Tuning a minibinder against a DUF7768 domain-containing protein

The target is a DUF7768 domain-containing protein: MKLVYTAISKKLFYFKMHISKFVLEKDCIPLNPYMLWEYFMLDTIERDKIREANNTLVEKADELWVFGEVSDGVLAEIKLAKERQKPIKYFAVVDSKEIKEISKDEIEFEKELENTSKDEL

The starting design is a 78-residue helical minibinder: GKEERRRLFLRMVEEAVEILRELDVDEEELEKAIRFLRFVAEDMGEADDPSGIASYYYVKETIEAALLYPAAEDAKRQ

Computed backbone of the complex, before any changes:
């Protein structure tokens, strides 16, 4: 089974189990940082340490799958995956429950990235 | 039965919704989370889960994750 890093903004923290289920149903192993670290580690460990650990997971994964809107953290993970020539897939959350694969051109950015070009994806 | 379980899960979600609506968070994002919580309660209320234990845990864990989202945001601002 392929190892898939799930790149997810914190806005979808409540959706983390549903994302992991979706990945496993696609016969892939979900490396989901929100399932691995959960709330306690994200709250009590230095942000830079968590980012370093997540970057290591991205480098070890076979693919990177992006869920929902792209935050600055997710964009950094996308850039790392591109640098490592890893396959990237993009997914939207539809009607607050359904996960649908979309093209790179359909991806949305969170507000802090409103000036970011889709060419960076 | 399933109807009684569905009522329990919906009650759990609606109590969580009362807490969520008191939080100072983005209203659009809050409504997305609430819609998902209600979907999960309905889905688990209809699940073929004779003991109901796995269904209950999924509902409970999803509620807790939704309640923790605003706290995670606040903690990172420190």
């Amino acid at each position: 089974m392929k190892l898939v890093y799930t790149a997810i903004s914190k806005k979808l923290f409540y959706f983390k189990m549903h994302i992991s289920k979706f990945v496993l149903e696609k016969d892939c192993i979900p490396l989901n940082p929100y399932m691995l670290w959960e709330y306690f580690m994200l709250d009590t460990i230095e942000r830079d340490k968590i980012r370093e650990a997540n970057n290591t997971l991205v480098e070890k994964a076979d693919e990177l799958w992006v869920f929902g809107e792209v935050s600055d953290g997710v964009l950094a993970e996308i850039k790392l995956a591109k640098e490592r020539q890893k396959p990237i897939k993009y997914f939207a959350v539809v009607d607050s429950k359904e996960i649908k694969e979309i093209s790179k051109d359909e991806i949305e950015f969170e507000k802090e990235l409103e000036n970011t070009s889709k060419d960076e994806l | 039965g399933k109807e009684e379980r569905r009522r329990l899960f919906l009650r759990m979600v609606e109590e969580a919704v009362e807490i969520l609506r008191e939080l100072d968070v983005d209203e659009e994002e809050l409504e997305k989370a609430i819609r998902f919580l209600r979907f999960v309660a309905e889905d688990m209320g209809e699940a073929d889960d004779p003991s109901g234990i796995a269904s209950y845990y999924y509902v409970k864990e999803t509620i807790e994750a939704a309640l923790l989202y605003p706290a995670a945001e606040d903690a990172k601002r420190q």

The site centers on a helical stretch of the target, where F13, Y14, F15, M17 and H18 offer a largely aromatic and hydrophobic surface. Around it lie the target's K10, K11, K16, K97, E38 and S96. The binder meets this surface with its second and third helices. All structures and binding effects described here are computed, and none is measured. Substitution positions always refer to the binder.

Problem: How does the starting design respond to K to G at position 32 and R to L at position 35?

Solution: It is predicted to bind far worse, with no reliable placement on the target. Both original helix 2 residues hydrogen-bond to target S96. Leucine's side chain cannot do that, and glycine may loosen the helix, but their effects are not separated.

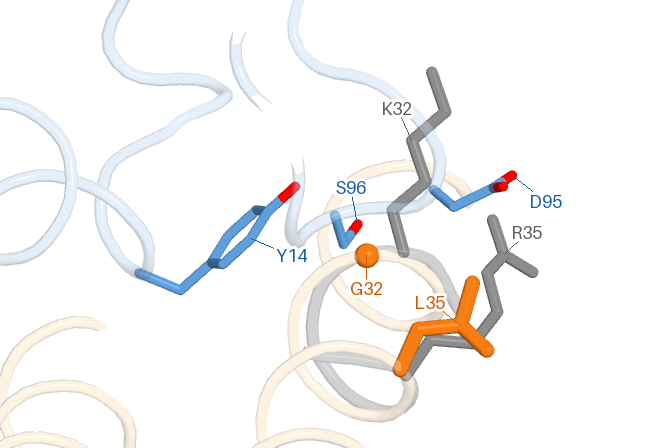
K to G at 32 and R to L at 35 near target Y14, D95 and S96, with old side chains gray, new ones orange and target residues blue. Here and below, any dashes link polar atoms that lie close in one sampled model; only those that persist from model to model count as bonds in the text.

Problem: What about F to H at position 36 with T to W at position 62?

Solution: The predicted loss is large, and the docking becomes uncertain. Binder F36 rests against target Y14, F15, H18, S96 and K97, while T62 only grazes target Y14 and M17. A more polar ring at 36 or crowding at 62 could be responsible.

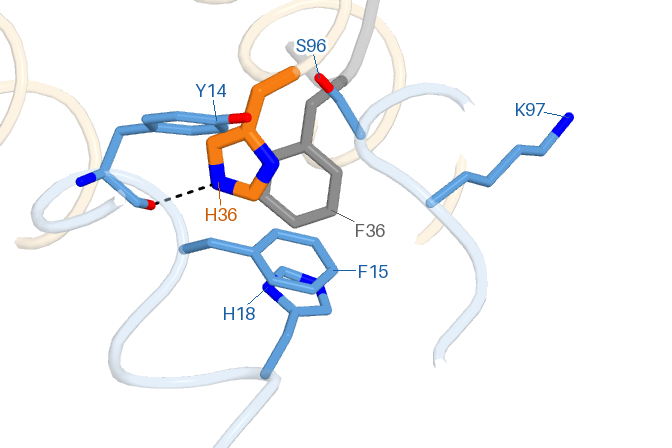
F to H at 36 among target Y14, F15 and H18.

Problem: What follows from F to Q at position 36, A to Y at position 72 and K to W at position 76?

Solution: This candidate comes out far behind in the prediction, without a trustworthy pose. Glutamine removes the central aromatic ring, a plausible cause, though tyrosine also adds bulk where binder A72 meets target Y39.

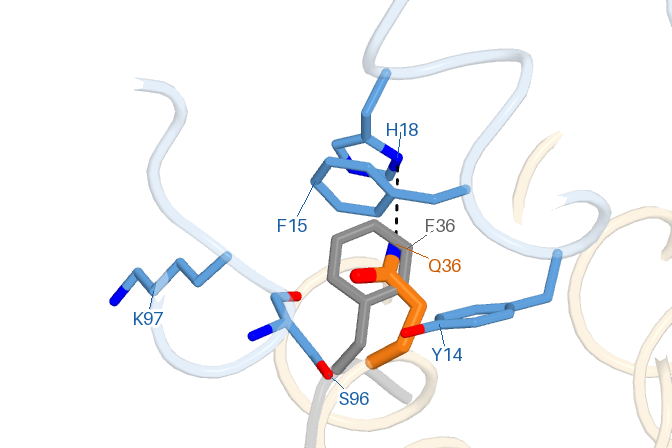
F to Q at 36 beside target Y14, F15 and H18.

Problem: How do L to Q at position 10, F to D at position 39 and A to D at position 65 fare?

Solution: The modelled interaction gets weaker. Binder D65 gains a salt bridge to target K16, but D39 gives up the packing on target K97, and the links to target K11 from E29 and to target S96 from K32 lose their salt bridge and hydrogen bond, respectively. Position 10, in helix 1, has no stable contact either way.

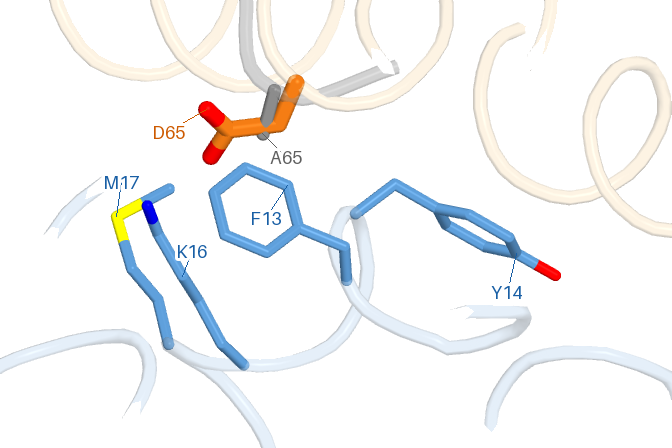
A to D at 65 near target F13, Y14 and K16.

Problem: What happens with F to E at position 39, A to T at position 65 and A to V at position 66?

Solution: The set is computed to be strongly unfavorable, leaving no dependable complex. The ring against target K97 is gone, and two beta-branched residues, which suit helices poorly, replace alanines near target Y14. Either change may matter.

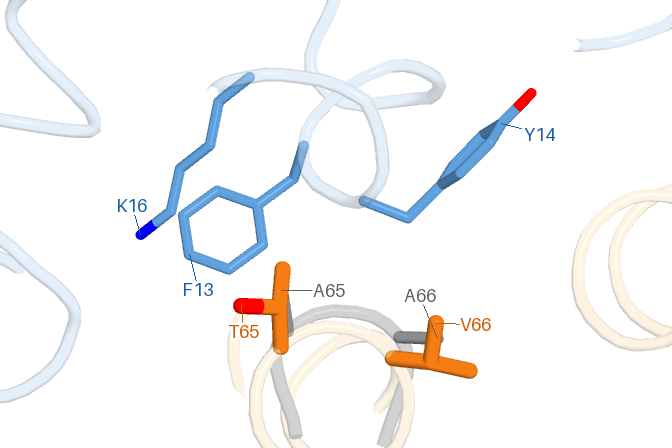
A to T at 65 and A to V at 66 near target F13, Y14 and K16.

Problem: Does pairing E to N at position 29 with L to R at position 68 help?

Solution: The pair brings a large predicted loss and an unresolved pose. Asparagine lacks the charge for binder E29's salt bridge to target K11, while arginine puts a charge where leucine leans on target Y39.

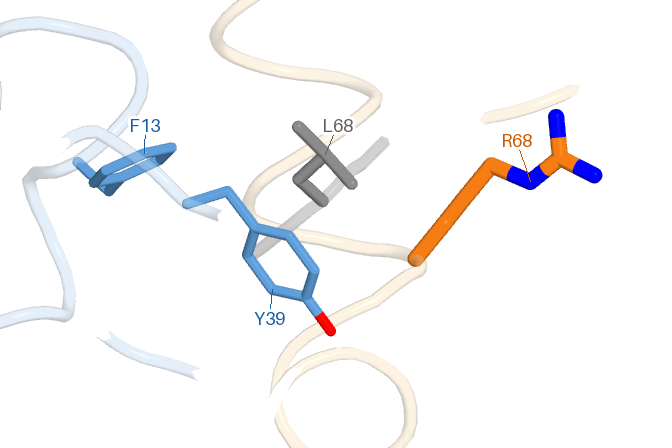
L to R at 68, overlaid on the earlier pose, with target F13 and Y39.

Problem: And A to E at position 33 with F to Q at position 36?

Solution: The candidate is predicted to bind far worse and cannot be placed reliably. Both original residues touch target Y14, so two polar replacements probably spoil a nonpolar patch.

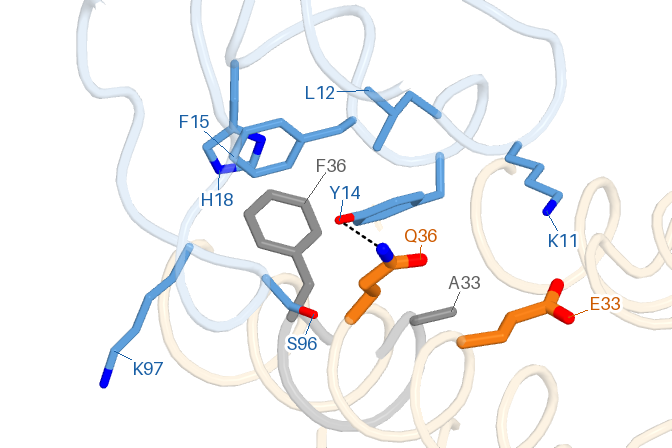
A to E at 33 and F to Q at 36 around target Y14, F15 and H18.

Problem: In helix 3, what comes of Y to F at position 58, E to Y at position 61 and L to K at position 68?

Solution: The modelled interaction gets much weaker, and its geometry is uncertain. Phenylalanine lacks the hydroxyl of binder Y58, which hydrogen-bonds to target H18. The other substitutions may disturb packing on target M17 and Y39.

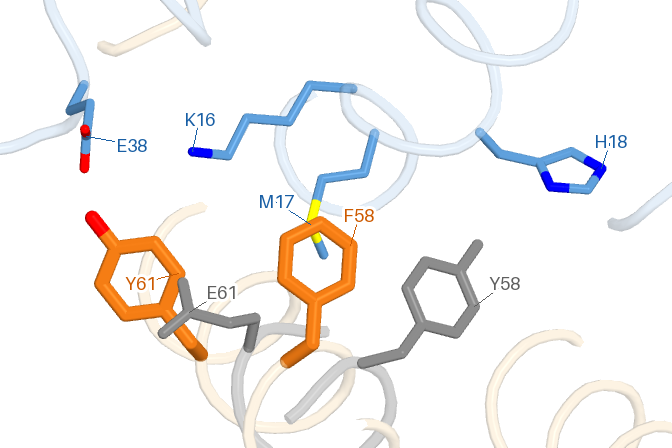
Y to F at 58 and E to Y at 61, overlaid on the earlier pose, with target M17 and H18.

Problem: What do F to Y at position 39 and E to K at position 61 do?

Solution: They come out ahead in the prediction, and this candidate replaces the starting design as the running best. Binder Y39 still lies against target K97 and K61 against target M17, while R35 loses its hydrogen bond to target S96. These contacts do not explain the gain.

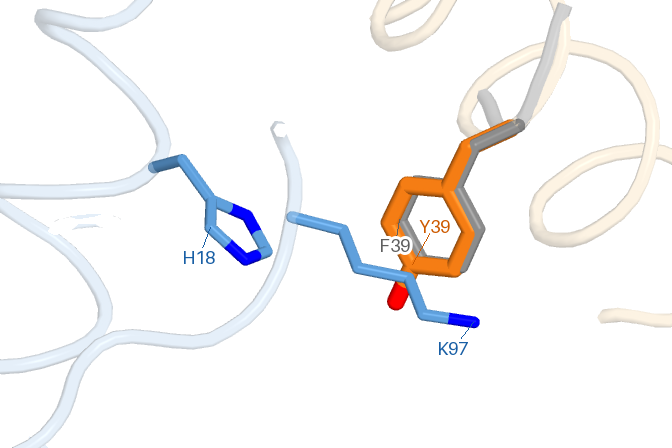
F to Y at 39 beside target H18 and K97.

Problem: How does this running best take R to Q at position 35, Y to G at position 39 and Y to W at position 58?

Solution: It suffers a large predicted loss. Glycine abandons the packing on target K97, and tryptophan keeps target M17 but drops the hydrogen bond to target H18. New links from binder Q35 to the target's D95 backbone and from binder D43 to K97 apparently cannot compensate.

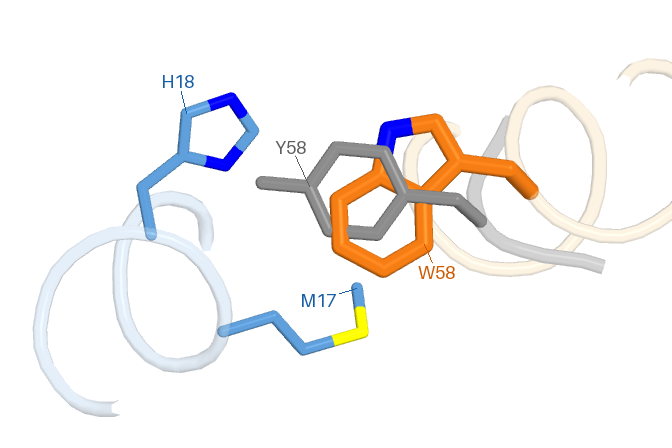
Y to W at 58 beside target M17 and H18.

Problem: What about K to E at position 32 with A to R at position 75?

Solution: This is computed to be very unfavorable, with no convincing pose. In the running best, these positions make backbone hydrogen bonds with target S96 and R47, respectively, which leaves the role of their side chains unclear.

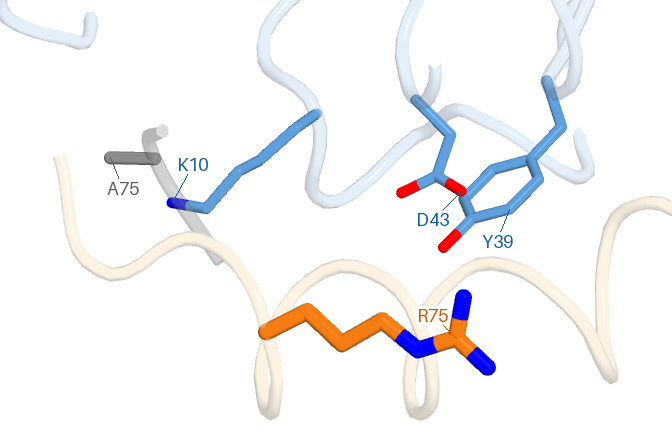
A to R at 75, overlaid on the earlier pose, with target K10, Y39 and D43.

Problem: How do A to N at position 66 and A to E at position 72 fare?

Solution: They fall far behind in the prediction, and the docking is unreliable. Binder A66 brushes target Y14 and A72 sits against target F13. Larger polar groups may fit poorly beside those rings.

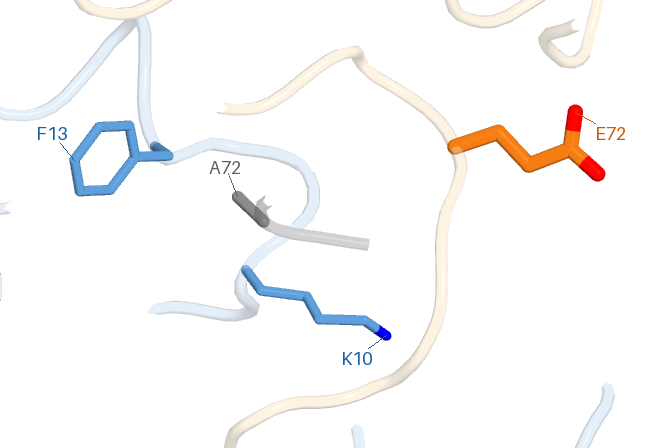
A to E at 72, overlaid on the earlier pose, with target K10 and F13.

Problem: What follows from K to Y at position 32 and F to I at position 36?

Solution: The candidate is predicted to bind much worse and finds no clear placement. Isoleucine is hydrophobic but may not cover target Y14, F15 and H18 as a flat ring does. Disturbing K32's link to target S96 could also contribute.

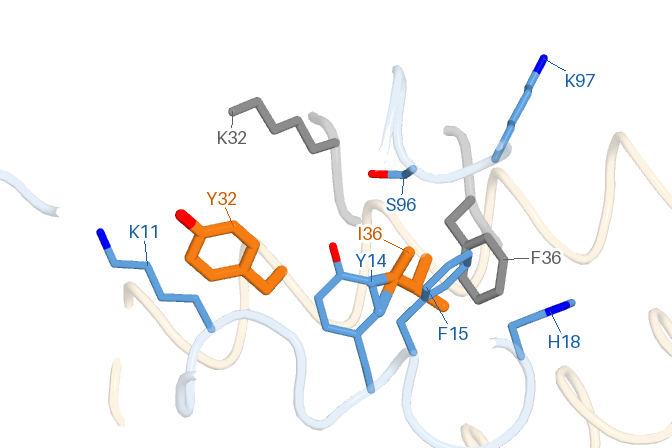
K to Y at 32 and F to I at 36 near target Y14, F15, H18 and S96.

Problem: Does R to L at position 35 with K to Q at position 76 help?

Solution: Predicted binding is about the same, so neither is kept. Leucine still touches target S96, and position 76 loses a backbone hydrogen bond with target R47. This hints that glycine was the first candidate's larger problem, although the background differs.

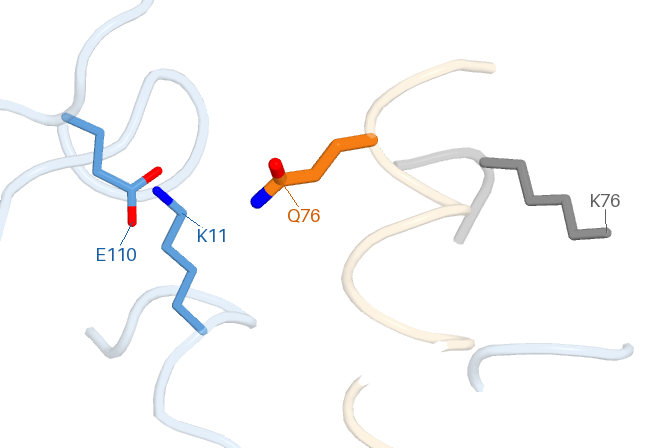
K to Q at 76, with the old binder overlaid on the new pose, near target K11 and E110.

Problem: What happens with A to L at position 33, E to A at position 73 and D to L at position 74?

Solution: The prediction is essentially level, and the running best stands. Binder L33 keeps the contact with target Y14, positions 73 and 74 let go of target K10, and binder Y39 reaches target H18. Those K10 contacts seem dispensable here.

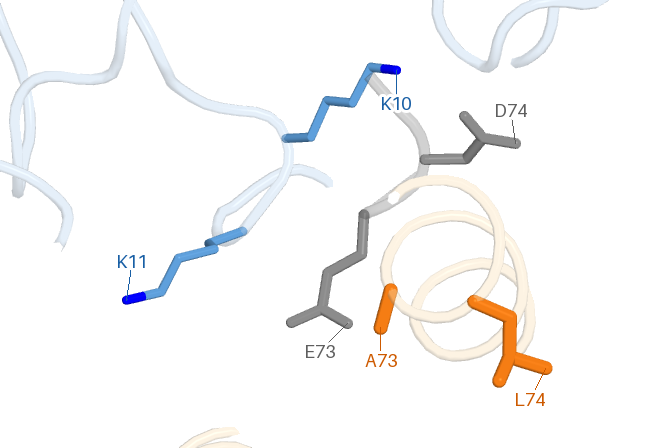
E to A at 73 and D to L at 74 near target K10 and K11.

Problem: What comes of E to Q at position 27, A to D at position 65 and P to F at position 70?

Solution: The predicted gain is large, making this the running best. The pose shifts, binder D65 forms a salt bridge with target K16, and F70 lies against target Y14, where proline had no stable contact. Q27 stays off the interface.

Binder K61 also pairs with target E38, creating two neighboring salt bridges, though each binder residue sits near a like charge too. R35 regains its hydrogen bond to target S96, and Y58 trades its bond to target H18 for one to that residue's backbone. D65 also appeared in a losing candidate, so the credit belongs to the combination.

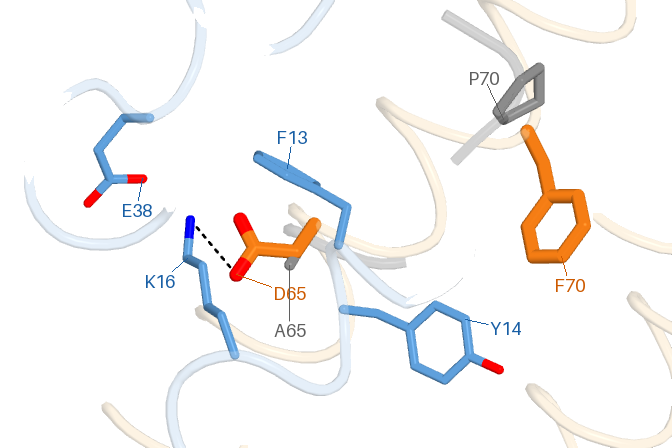
A to D at 65 and P to F at 70 with target F13, Y14, K16 and E38.

Problem: How about E to Y at position 29, A to D at position 66 and K to D at position 76?

Solution: The modelled interaction gets far weaker. Binder Y29 hydrogen-bonds to target E69 but forfeits the salt bridge to target K11. D66 only skims target Y14, and D65 stops packing there. These losses probably outweigh any relief from removing K76's charge near target K10.

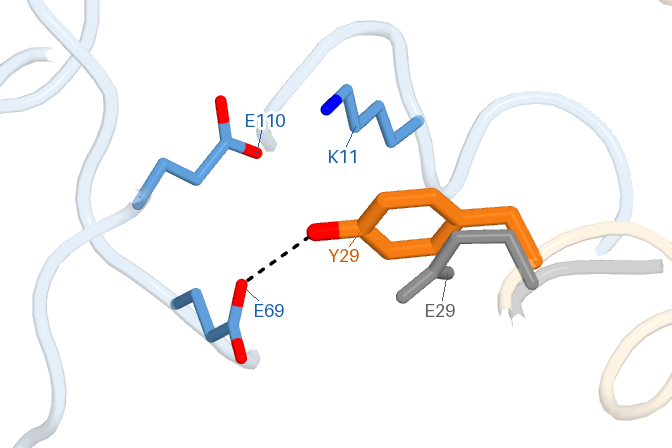
E to Y at 29 with target K11, E69 and E110.

Problem: What do D to L at position 65, Y to F at position 69 and K to E at position 76 do?

Solution: They are computed to be strongly unfavorable. Binder F69 preserves the packing on target K10, K11 and F13, and E76 makes no lasting contact. L65 still covers target F13 and Y14 but cannot form the salt bridge to target K16, the likeliest cause, though it is not isolated.

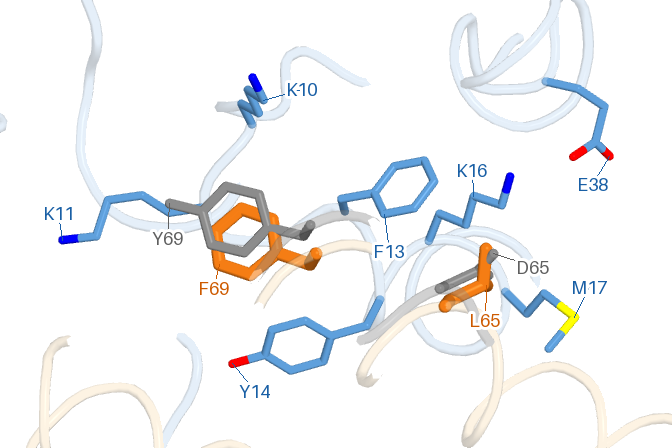
D to L at 65 and Y to F at 69 near target K10, K11, F13, Y14 and K16.

The best design overall carries E to Q at position 27, F to Y at 39, E to K at 61, A to D at 65 and P to F at 70. It has a confidently modelled interface and is predicted to bind far better than the start: GKEERRRLFLRMVEEAVEILRELDVDQEELEKAIRFLRYVAEDMGEADDPSGIASYYYVKKTIEDALLYFAAEDAKRQ

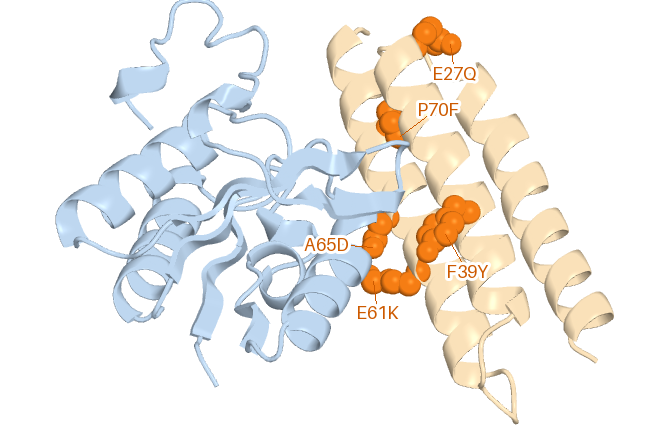
The final complex, with the target pale blue, the binder pale orange and side chains that differ from the start as orange spheres.

Against this target, the predictions favor nonpolar cover for its aromatic patch. That means phenylalanine at binder position 36, alanine or leucine at 33, alanine at 66, leucine at 68 and rings at 69 and 70. Tyrosines at 39 and 58 extend the interface to target K97, M17 and H18. Around this core they favor matched charges, with binder E29, D65, K61 and D43 facing target K11, K16, E38 and K21, respectively.

Because every candidate combines substitutions, these preferences are inferences. The predictions argue against replacing binder F36 or K32, removing the ring at 39, putting polar groups at 33 or 66, and giving up the acids at 29 and 65. Positions 35, 73 and 74 appear more forgiving.